# Notebook: reshaping a nanobody interface on an ABC transporter family protein

The target is an ABC transporter family protein from Alphaproteobacteria, possibly a single domain of it; such proteins typically use ATP to move molecules across membranes. The binder is a nanobody of 126 residues. The structures and binding effects below, however plausible, are all computed and none has been measured.

Target sequence: MFEMKRVNVYRGTQHILHDIDLKILPGRFTALIGPNGSGKSTLLSSMANTVAIQSGHVELGSKQLVSYSRRELARQMAFLPQHVHTPVGMSVRELLAQGRFPWRSWLGGWSSEDEDAVSRAVALCGIEQLIDRPLQSLSGGQLQRAWIAMTLVQDTPVILLDEPTTFLDVANQLSLLDLLSVLRDAGRTVVAILHDLNQAARYADQLVMLKDGRVVAEGATQHVFNVPNIDKVFSVRSRMLDDPETGIAMCIASSWA

Starting binder sequence: QVQLVESGGGLVQAGGSLRLSCAASGRTSRLIEMGWFRQAQGKEREFVATIILRLGSGYYTNSVKGRFTISRDDATNTVYLQMNSLKPEDTAIYYCAADRGSLNGPLTSPSGVEYWGQGTQVTVSS

Modelled complex:
């Protein structure tokens, strides 16, 4: 179980996260939603141990996150940040190979397990035809799929994704969300920042709604995804309508009264 | 507690086509991946094609790419293998395989298979 206990994070003098208490249920798809500037990326980064925490702590498996070695943590979680710096001259194949670093031994070299992990991620992300291309030759969407594949080759029980649908058209956004659902169904814990409220409600088992560095609401999607919470978090008028195919509530937001 | 039943095997001339079917029954709601393996006489069982049921995209061994197509019909819990441009080396017993989620990605190793069908013979004459 992943747990944040009274976590506070500053950026310079700005207090970004305020006494965050949050439990991430294992084997679930949890979406983080909220307006820009609400602290979603900082929250996810604190879970990934990539930003300093000023007070409180984060636990994974009843062990404090800071007590994990880099290799131990990399075997437990993979993190795709919102902005990645793409090395010049690197191919897709070389990028995916780097995702195996937590599993490689100094004696073992490149194993059959490493090859299998790469092959599975390539197939899952649909990038077979890109494998030998330089990263800089890829479209934004192709590059995003390559980075997602790198995250998957790490083969971890926890997967953290910061806005993974960015740069994708609608069809590819839904394909990615279906992929994340497959990973959840296979027992992985998935936490993703999503901007589309209806995609979040359709695909996530759990929602965490942030505003001004605070958790406003969190829990099972059907309990949290409602008009009062949407108003409180996003300051919009809304109505809920059930999707006739799935029975899942959809938000119809309005900027007027 | 999943049962897999193959059909559609037979004898065909080289260059011909066959369509294999695998119907799944029982507790199928947890199935994540289904696929086909084949075993030629005197050889080990080898991967042919798989499909991740929710994603719908198929994955193939190199020797069958462009000739074989795996597909699904969710209404009937059935997976199909359309085999075109058949060659004598495609002769084998074809086994349906399924897995409930011990694997993410394509089901490419026999050791990862949770459920097997009984197999159906495909013979391609030269």
């Amino acid at each position: 179980m992943f747990e944040m206990k009274r976590v506070n994070v500053y950026r310079g003098t700005q207090h970004i996260l305020h006494d965050i208490d949050l439990k991430i249920l294992p084997g679930r798809f949890t979406a983080l939603i909220g307006p820009n500037g609400s602290g979603k990326s900082t929250l996810l980064s604190s879970m990934a141990n990539t930003v300093a925490i000023q007070s409180g702590h984060v636990e994974l498996g009843s062990k404090q996150l800071v007590s994990y070695s880099r290799r131990e943590l990399a075997r437990q979680m993979a993190f795709l940040p919102q902005h990645v710096h793409t090395p010049v001259g690197m191919s897709v194949r070389e990028l995916l190979a780097q995702g195996r670093f937590p599993w490689r031994s100094w004696l073992g070299g490149w194993s059959s397990e490493d090859e299998d992990a790469v092959s599975r991620a390539v197939a899952l992300c649909g990038i077979e035809q890109l494998i030998d291309r330089p990263l800089q030759s890829l479209s934004g969407g192709q590059l995003q799929r390559a980075w997602i594949a790198m995250t998957l080759v790490q083969d971890t029980p926890v997967i953290l994704l910061d806005e993974p649908t960015t740069f994708l058209d609608v069809a590819n956004q839904l394909s990615l969300l279906d992929l994340l659902s497959v990973l959840r169904d296979a027992g992985r814990t998935v936490v993703a920042i999503l901007h589309d409220l209806n995609q979040a409600a359709r695909y996530a088992d759990q929602l965490v709604m942030l505003k001004d560095g605070r958790v406003v609401a969190e829990g099972a999607t059907q309990h949290v995804f409602n008009v009062p919470n949407i108003d409180k978090v996003f300051s919009v008028r809304s109505r809920m309508l059930d999707d006739p195919e799935t029975g899942i509530a959809m938000c119809i937001a309005s900027s007027w009264a | 507690q999943v049962q897999l039943v193959e059909s559609g095997g037979g004898l065909v001339q080289a260059g011909g086509s066959l369509r294999l079917s695998c119907a799944a029954s029982g507790r199928t709601s947890r199935l994540i991946e289904m696929g086909w393996f084949r075993q030629a006489q005197g050889k080990e069982r080898e991967f042919v094609a798989t499909i991740i049921l929710r994603l719908g995209s198929g994955y193939y061994t190199n020797s069958v790419k462009g000739r074989f197509t795996i597909s699904r019909d969710d209404a009937t819990n059935t997976v199909y293998l359309q085999m075109n441009s058949l060659k004598p080396e495609d002769t084998a017993i074809y086994y349906c395989a399924a897995d409930r989620g011990s694997l993410n990605g394509p089901l490419t190793s026999p050791s990862g298979v949770e459920y097997w069908g009984q197999g159906t013979q495909v013979t391609v004459s030269s």

Both chains are numbered sequentially from their first residue, so the binder's numbers follow no antibody scheme.

## The starting design

The modelled site on the target is mostly helical, with a few loop residues at its edge. It mixes greasy patches (Leu124, Val182, Ala186) with charge: arginines such as Arg120 and Arg188, and acids such as Asp155 and Asp178.

In CDR1, the binder's Ile32 rests on the target's Asp185 and Ala186. CDR2 supplies most of the contact. Ile52 sits against Leu124 and Val182, Leu55 covers Asp178, Leu179 and Val182, and Tyr59 lies on Ala123. Arg54 forms a salt bridge with Asp178 and touches Val182, though it also sits near the like-charged Arg184. CDR3 adds only Pro106, against Arg120. This is the first working design.

## Trial 1: N104D

The CDR3 mutation N104D in the binder is predicted to weaken binding to the target, by a plain margin, so Asn104 stays. In the working design Asn104 only grazes the target's Arg120 and Arg188. The variant yields no reliable placement, so the contacts of Asp104 cannot be read. An acid near two arginines might look attractive on charge alone, and the known contacts do not explain the loss.

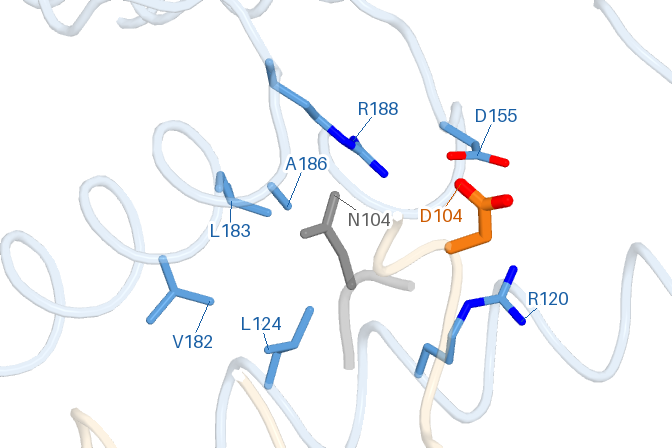
Close-up of N104D laid onto the earlier design's pose, with the old side chain gray, the new one orange, and target residues including Arg120, Asp155 and Arg188 blue. These views use one predicted model apiece and draw its polar contacts as dashes; the text goes by what most predictions agree on, which may be fewer bonds.

## Trial 2: Y59P

Y59P, when placed in the working design, is predicted to shift binding plainly in the unfavorable direction, and Tyr59 is kept. This CDR2 tyrosine lies on the target's Ala123. With proline the model finds no dependable pose, so there is no new contact to compare. The likely cost is size: proline is smaller than tyrosine and has less surface to lay on the helix.

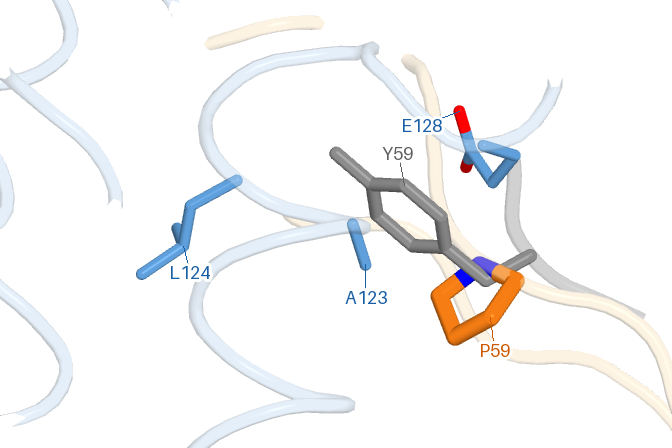
Close-up of Y59P laid onto the earlier design's pose, with target residues Ala123, Leu124 and Glu128.

## Trial 3: I32Y, Y59N, N104D

Against the working design, the combination of I32Y, Y59N and N104D likely loses on binding, again plainly, and none of the three is carried forward. Before the change, Ile32 rests on the target's Asp185 and Ala186, Tyr59 covers Ala123, and Asn104 makes only glancing contact with Arg120 and Arg188. Afterwards the placement is too uncertain to assign contacts at any of these positions. N104D has already lost on its own, so it may contribute here, but the shares of I32Y and Y59N cannot be separated.

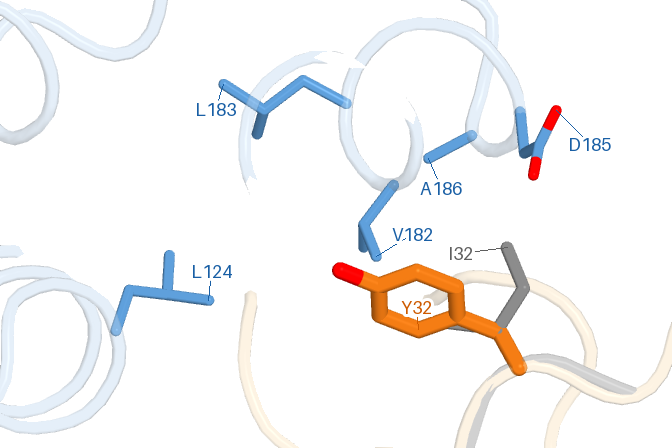
Close-up of I32Y laid onto the earlier design's pose, with target residues including Val182, Asp185 and Ala186.

## Trial 4: I32W, N104L, P106L

The entry for I32W, N104L and P106L lists their joint predicted effect on binding as unfavorable, a plain loss, and the working design stands. The mutations replace Ile32 on Asp185 and Ala186, Asn104 at the margin of Arg120 and Arg188, and Pro106 against Arg120. All three new side chains are hydrophobic, yet the model cannot settle where they go. Extra greasy surface evidently does not guarantee a better predicted fit, and the trial does not show which mutation is at fault.

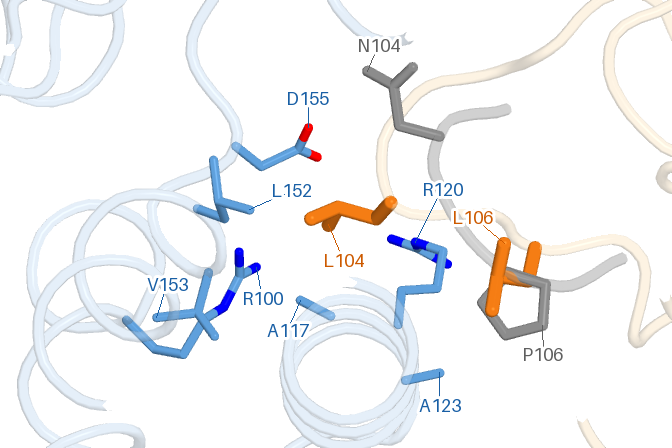
Close-up of N104L and P106L laid onto the earlier design's pose, with target residues including Arg120, Ala123 and Asp155.

## Trial 5: P106F

In the P106F variant, the predicted interaction with the target is plainly strengthened, and Phe106 enters the working design. Position 106, in CDR3, touches the target's Arg120 both before and after. Around it, the binder's Tyr59 now also reaches Arg120, while Leu103 settles on Pro157 and Arg188. A plausible reason is that phenylalanine's flat aromatic ring suits the arginine side chain better than proline's small ring does.

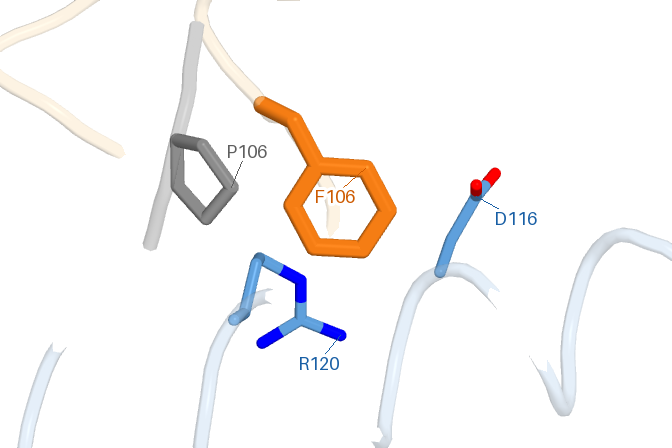
Close-up of P106F with the old binder laid onto the new pose, showing target residues Asp116 and Arg120.

## Trial 6: D99G, L103R, N104R

The CDR3 mutations D99G, L103R and N104R in the binder are together predicted to strengthen binding to the target, plainly, and all three are carried forward. Leu103 had rested on Pro157 and Arg188, with a backbone-to-backbone hydrogen bond to Ala186. Arg103 keeps the packing and gives up that bond. It gains a salt bridge with Asp155, a side-chain hydrogen bond to the backbone of Thr156, and a bond from its own backbone to Arg188, despite the like charge there.

Asn104 had no steady contact; Arg104 forms salt bridges with Glu113 and Asp155 and packs on Arg120. The likely advantage is positive charge placed beside acids. Residue 99 touches nothing before or after, and the bundle does not divide the credit.

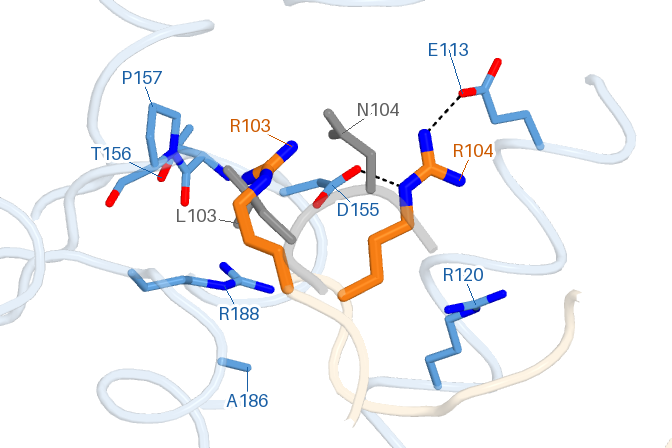
Close-up of L103R and N104R, with target residues including Glu113, Arg120, Asp155 and Arg188.

## Trial 7: R103E, F106W, T108N

R103E, F106W and T108N, when placed together in the working design, are predicted to shift binding plainly in the unfavorable direction, and all three are dropped. Glu103 has no steady contact, so Arg103's links to Asp155, Thr156, Pro157 and Arg188 disappear. Trp106 keeps Arg120 but loses Ala123, Leu124 and a backbone hydrogen bond to Arg120. Asn108 merely grazes Asp116 and Arg120, where Thr108 had bonded to Arg120.

Arg104 also loses its hold on Arg120 and Asp155, while Ile52 regains Leu124. An acid at 103 would probably be repelled by Asp155, though the loss belongs to the whole set.

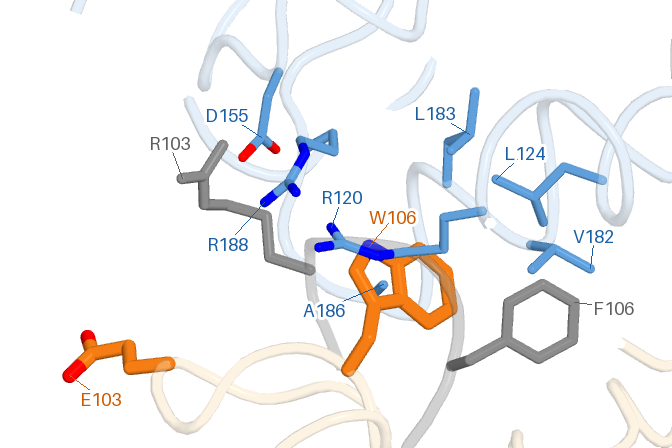
Close-up of R103E and F106W, with target residues including Arg120, Leu124, Asp155 and Arg188.

## Trial 8: S57F, Y59G, R104H

Against the working design, S57F, Y59G and R104H together likely lose on binding by a wide margin, and the design is unchanged. Ser57 had only brushed the target's Ala123 and Leu124. Tyr59 had packed on Ser119 and Arg120, and Arg104 had held Glu113 and Asp155 by salt bridges. No trustworthy pose emerges to show what replaces them. Glycine has no side chain to cover the helix, which may be part of the cost, but the three effects remain tangled.

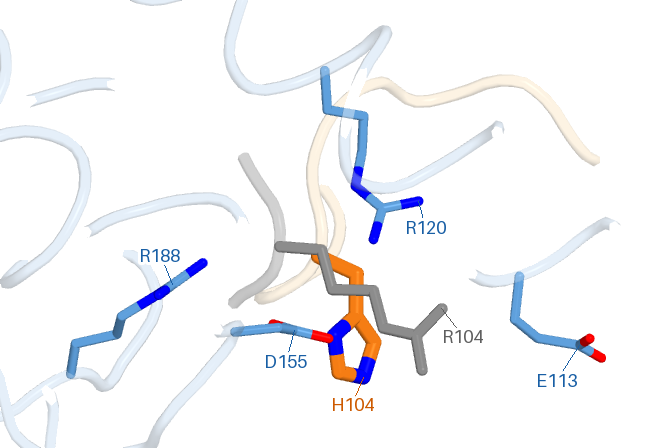
Close-up of R104H, with target residues Glu113, Arg120, Asp155 and Arg188.

## Trial 9: I32V, R104N, F106P

The entry for I32V, R104N and F106P lists their combined predicted effect on binding as strongly unfavorable, and the working design is retained. Two of these mutations restore starting residues, Asn104 and Pro106. At stake are Arg104's salt bridges with Glu113 and Asp155, Phe106's packing on Arg120, Ala123 and Leu124 with its backbone bond to Arg120, and Ile32's contact with Asp185. The variant's own contacts are unresolved. Losing both the charge and the aromatic ring is a reasonable suspicion, with the part played by I32V unknown.

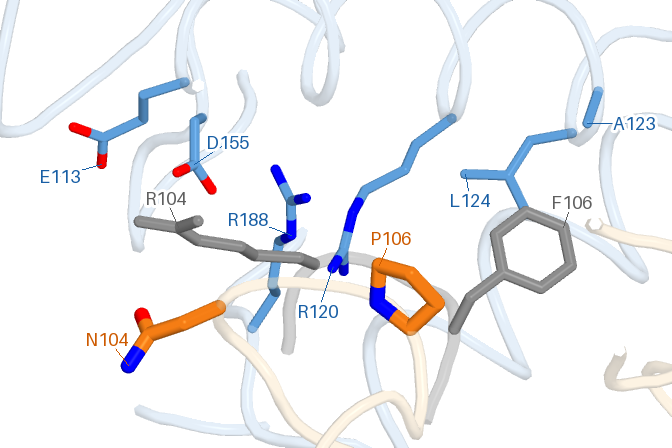
Close-up of R104N and F106P laid onto the earlier design's pose, with target residues including Glu113, Arg120, Leu124 and Asp155.

## Trial 10: Y59L

In the Y59L variant, the predicted interaction with the target is preserved, with no clear gain or loss, and Tyr59 remains in the working design. Leu59 packs on the same two target residues as the tyrosine, Ser119 and Arg120. Nearby, the binder's Ser57 picks up a side-chain hydrogen bond to the backbone of Ala123. The like result suggests that hydrophobic bulk, rather than an aromatic ring, is what matters here.

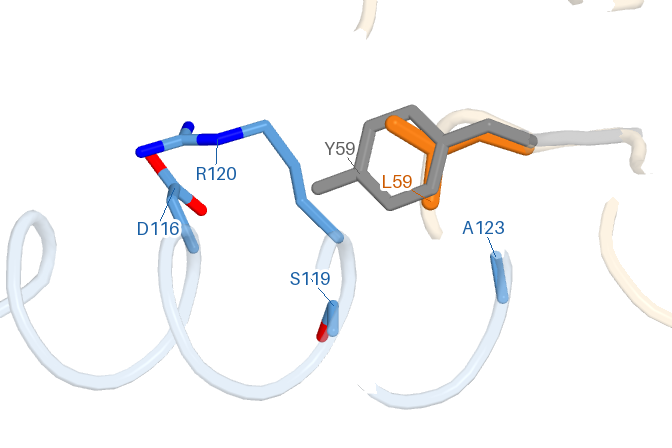
Close-up of Y59L, with target residues Asp116, Ser119, Arg120 and Ala123.

## Trial 11: Y59T

The CDR2 mutation Y59T in the binder is predicted to weaken binding to the target by a large margin, so it is not kept. Thr59 loses Ser119 and Arg120 and only skims Ala123. Ser57 gains a hydrogen bond to the backbone of Ala123, but in CDR3 Arg103 loses its bond to the backbone of Thr156, and Arg104 no longer packs on Arg120 or Asp155. Threonine is probably too short to cover this surface.

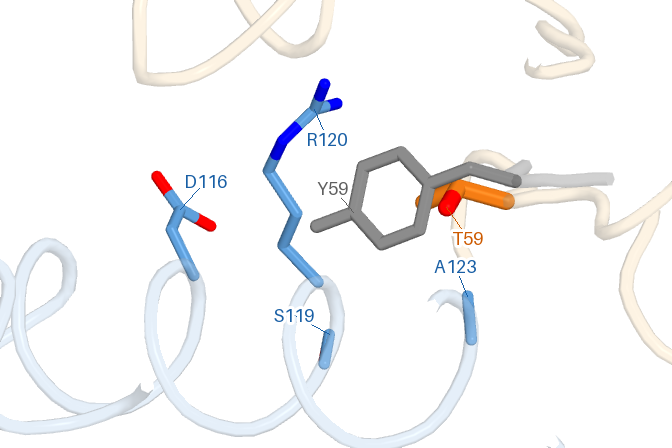
Close-up of Y59T, with target residues Asp116, Ser119, Arg120 and Ala123.

## Trial 12: I32L

I32L, when placed in the working design, is predicted to leave binding about where it was, and Ile32 is retained. The isoleucine packs on the target's Asp185; the leucine makes only light contact with Val182 and Ala186. The two side chains are similar in size and greasiness, which may be why the shift in contacts costs little.

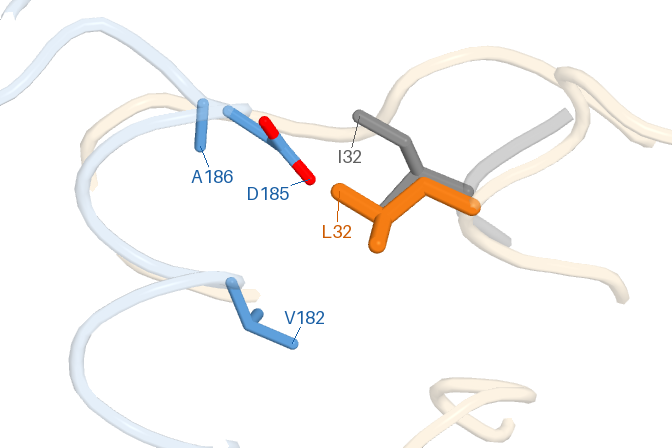
Close-up of I32L, with target residues Val182, Asp185 and Ala186.

## Trial 13: Y59K

Against the working design, Y59K likely loses on binding by a wide margin, and Tyr59 stays in place. The contacts alone would not suggest so large a drop: Lys59 still packs on Arg120 and gains a salt bridge with Asp116, giving up only Ser119. One possible cost is a positive charge held against the target's own arginine, but the listed contacts do not settle it.

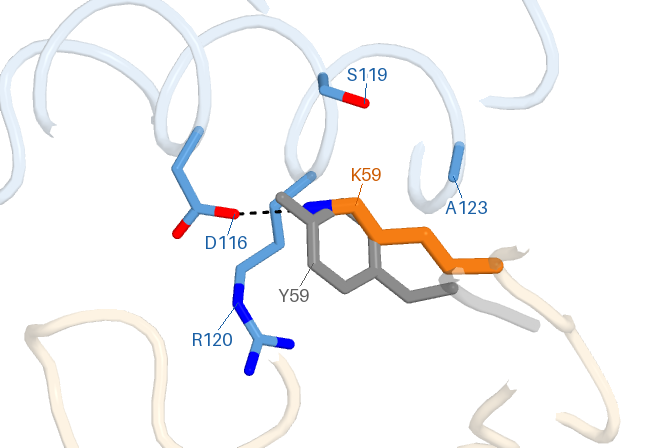
Close-up of Y59K, with target residues Asp116, Ser119, Arg120 and Ala123.

## Trial 14: R104N, F106V, T108W

The entry for R104N, F106V and T108W lists their joint predicted effect on binding as strongly unfavorable, and none is adopted. Asn104 just grazes Arg120, Asp155 and Arg188, without the salt bridges to Glu113 and Asp155. Val106 holds Arg120 but loses Ala123, Leu124 and the backbone hydrogen bond. Trp108 packs on Asp116 and Arg120 in place of threonine's hydrogen bond to Arg120.

Elsewhere, Arg54 stops packing on Asp178, and Arg103 loses its bond to Thr156's backbone. The missing charge at 104 is a likely contributor, though not an isolated one.

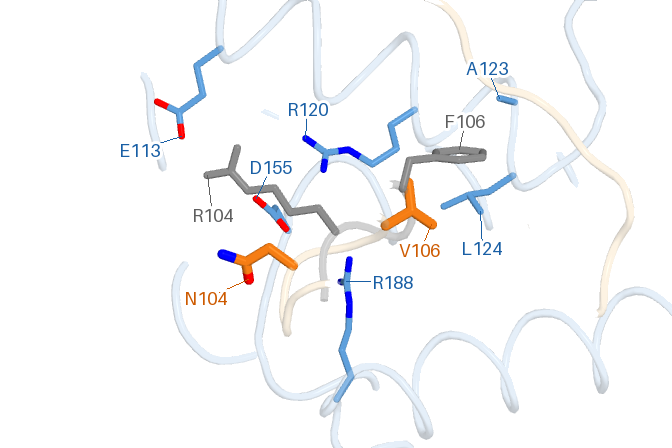
Close-up of R104N and F106V, with target residues including Glu113, Arg120, Leu124 and Asp155.

## Trial 15: G105L

In the G105L variant, the predicted interaction with the target is plainly strengthened, and Leu105 joins the working design. Gly105, in CDR3, had barely met the target's Leu124 and Leu183. Leu105 packs on Leu124, Val182 and Ala186, and its backbone hydrogen-bonds to Arg120. Arg104 gives up its packing on Arg120 in exchange. The probable benefit is a greasy side chain filling a greasy patch where glycine offered none.

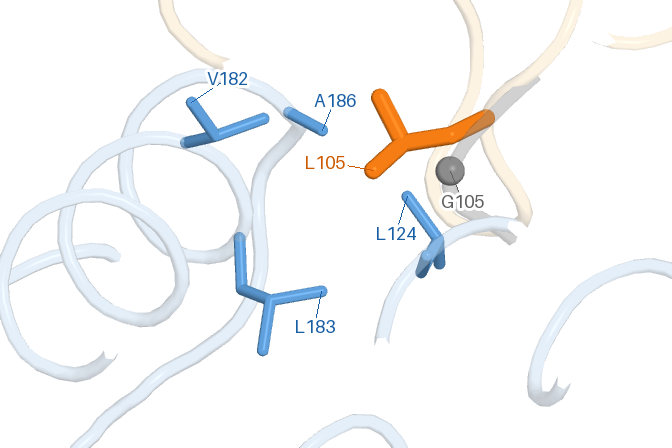
Close-up of G105L, with target residues Leu124, Val182, Leu183 and Ala186.

## Trial 16: R54L, L55R, R104K

The mutations R54L, L55R and R104K in the binder are together predicted to weaken binding to the target by a large margin, and the working design is kept. The binder also sits differently in the model. Leu54 packs on Leu179, without Arg54's salt bridge to Asp178. Arg55 leaves Asp178, Leu179 and Val182 for Cys125, Gly126 and Asn172, near the like-charged Arg145.

Lys104 only skims Arg120, where Arg104 had salt bridges with Asp116 and Asp155. Swapping the charged and greasy residues at 54 and 55 probably mismatches the surface beneath, but the changed pose blurs any single cause.

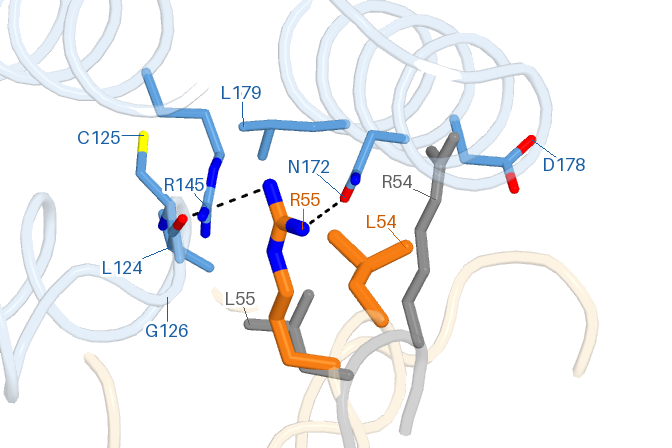
Close-up of R54L and L55R with the old binder laid onto the new pose, showing target residues including Cys125, Arg145, Asn172, Asp178 and Leu179.

## Trial 17: S29F, R54K, P110A

S29F, R54K and P110A, when placed together in the working design, are predicted to leave binding about where it was, and none is carried forward. Residues 29 and 110 have no steady contact with the target before or after. Lys54 loses the salt bridge to Asp178 but hydrogen-bonds to Ser181 and still packs on Val182. Keeping a long, positively charged side chain at 54 may soften the exchange, though small opposing effects within the set cannot be excluded.

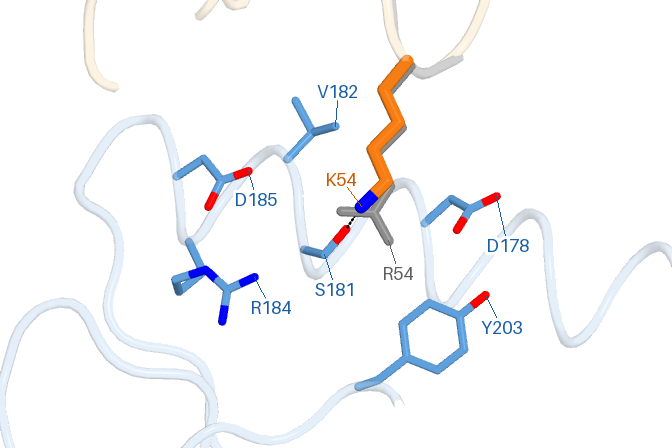
Close-up of R54K, with target residues including Asp178, Ser181, Val182 and Arg184.

## The final design

The best design is the one reached with G105L. It differs from the start by D99G, L103R, N104R, G105L and P106F, all in CDR3, and is predicted to bind far better than the starting design. Its modelled interface is a confident one.

Final binder sequence: QVQLVESGGGLVQAGGSLRLSCAASGRTSRLIEMGWFRQAQGKEREFVATIILRLGSGYYTNSVKGRFTISRDDATNTVYLQMNSLKPEDTAIYYCAAGRGSRRLFLTSPSGVEYWGQGTQVTVSS

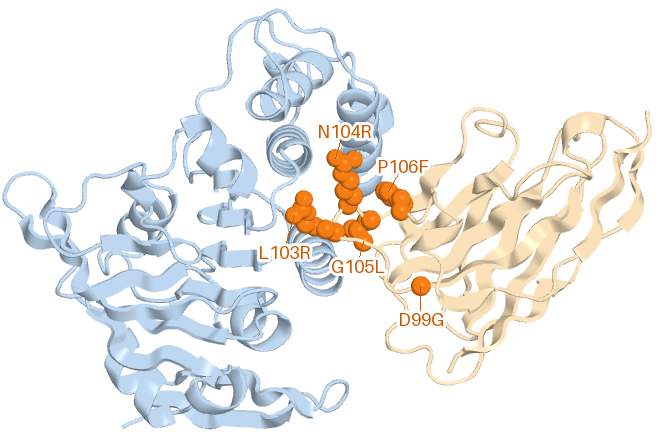
The whole final complex, with the target pale blue, the binder pale orange, and the side chains that differ from the start shown as orange spheres.

## What this target wants from a binder

The predictions favor a nanobody whose CDR2 holds the greasy helical surface while CDR3 pairs charge with the acids around it. At 105, leucine is the clearest lesson: changed alone, it improves on glycine over Leu124, Val182 and Ala186. At 106, phenylalanine improves on proline alone. Tryptophan, valine and a return to proline appear only in losing sets, so they are doubtful rather than excluded.

Positions 103 and 104 favor arginine, facing Asp155 and, at 104, other nearby acids. The two arginines arrived together with D99G, so their separate worth is unknown. Asp104 lost on its own in the starting design, and later replacements of Arg104 by histidine, asparagine or lysine all fell in losing combinations.

Position 59 needs reach and hydrophobic surface. Tyrosine and leucine come out level, while proline, threonine and lysine each lose alone. At 32, isoleucine and leucine are equivalent; valine, tyrosine and tryptophan were seen only in losing company. Position 54 suits a long, positively charged side chain near Asp178, with arginine and perhaps lysine acceptable. Leu55 and Thr108 are best left alone on present evidence, although their replacements were never tested singly. Ile52 contributes packing but was never varied.

What to avoid, then, is a short or charged residue at 59, an acid at 104, and probably an acid at 103 beside Asp155. A new contact is not enough by itself: Lys59 gained a salt bridge and still fared far worse in the predictions.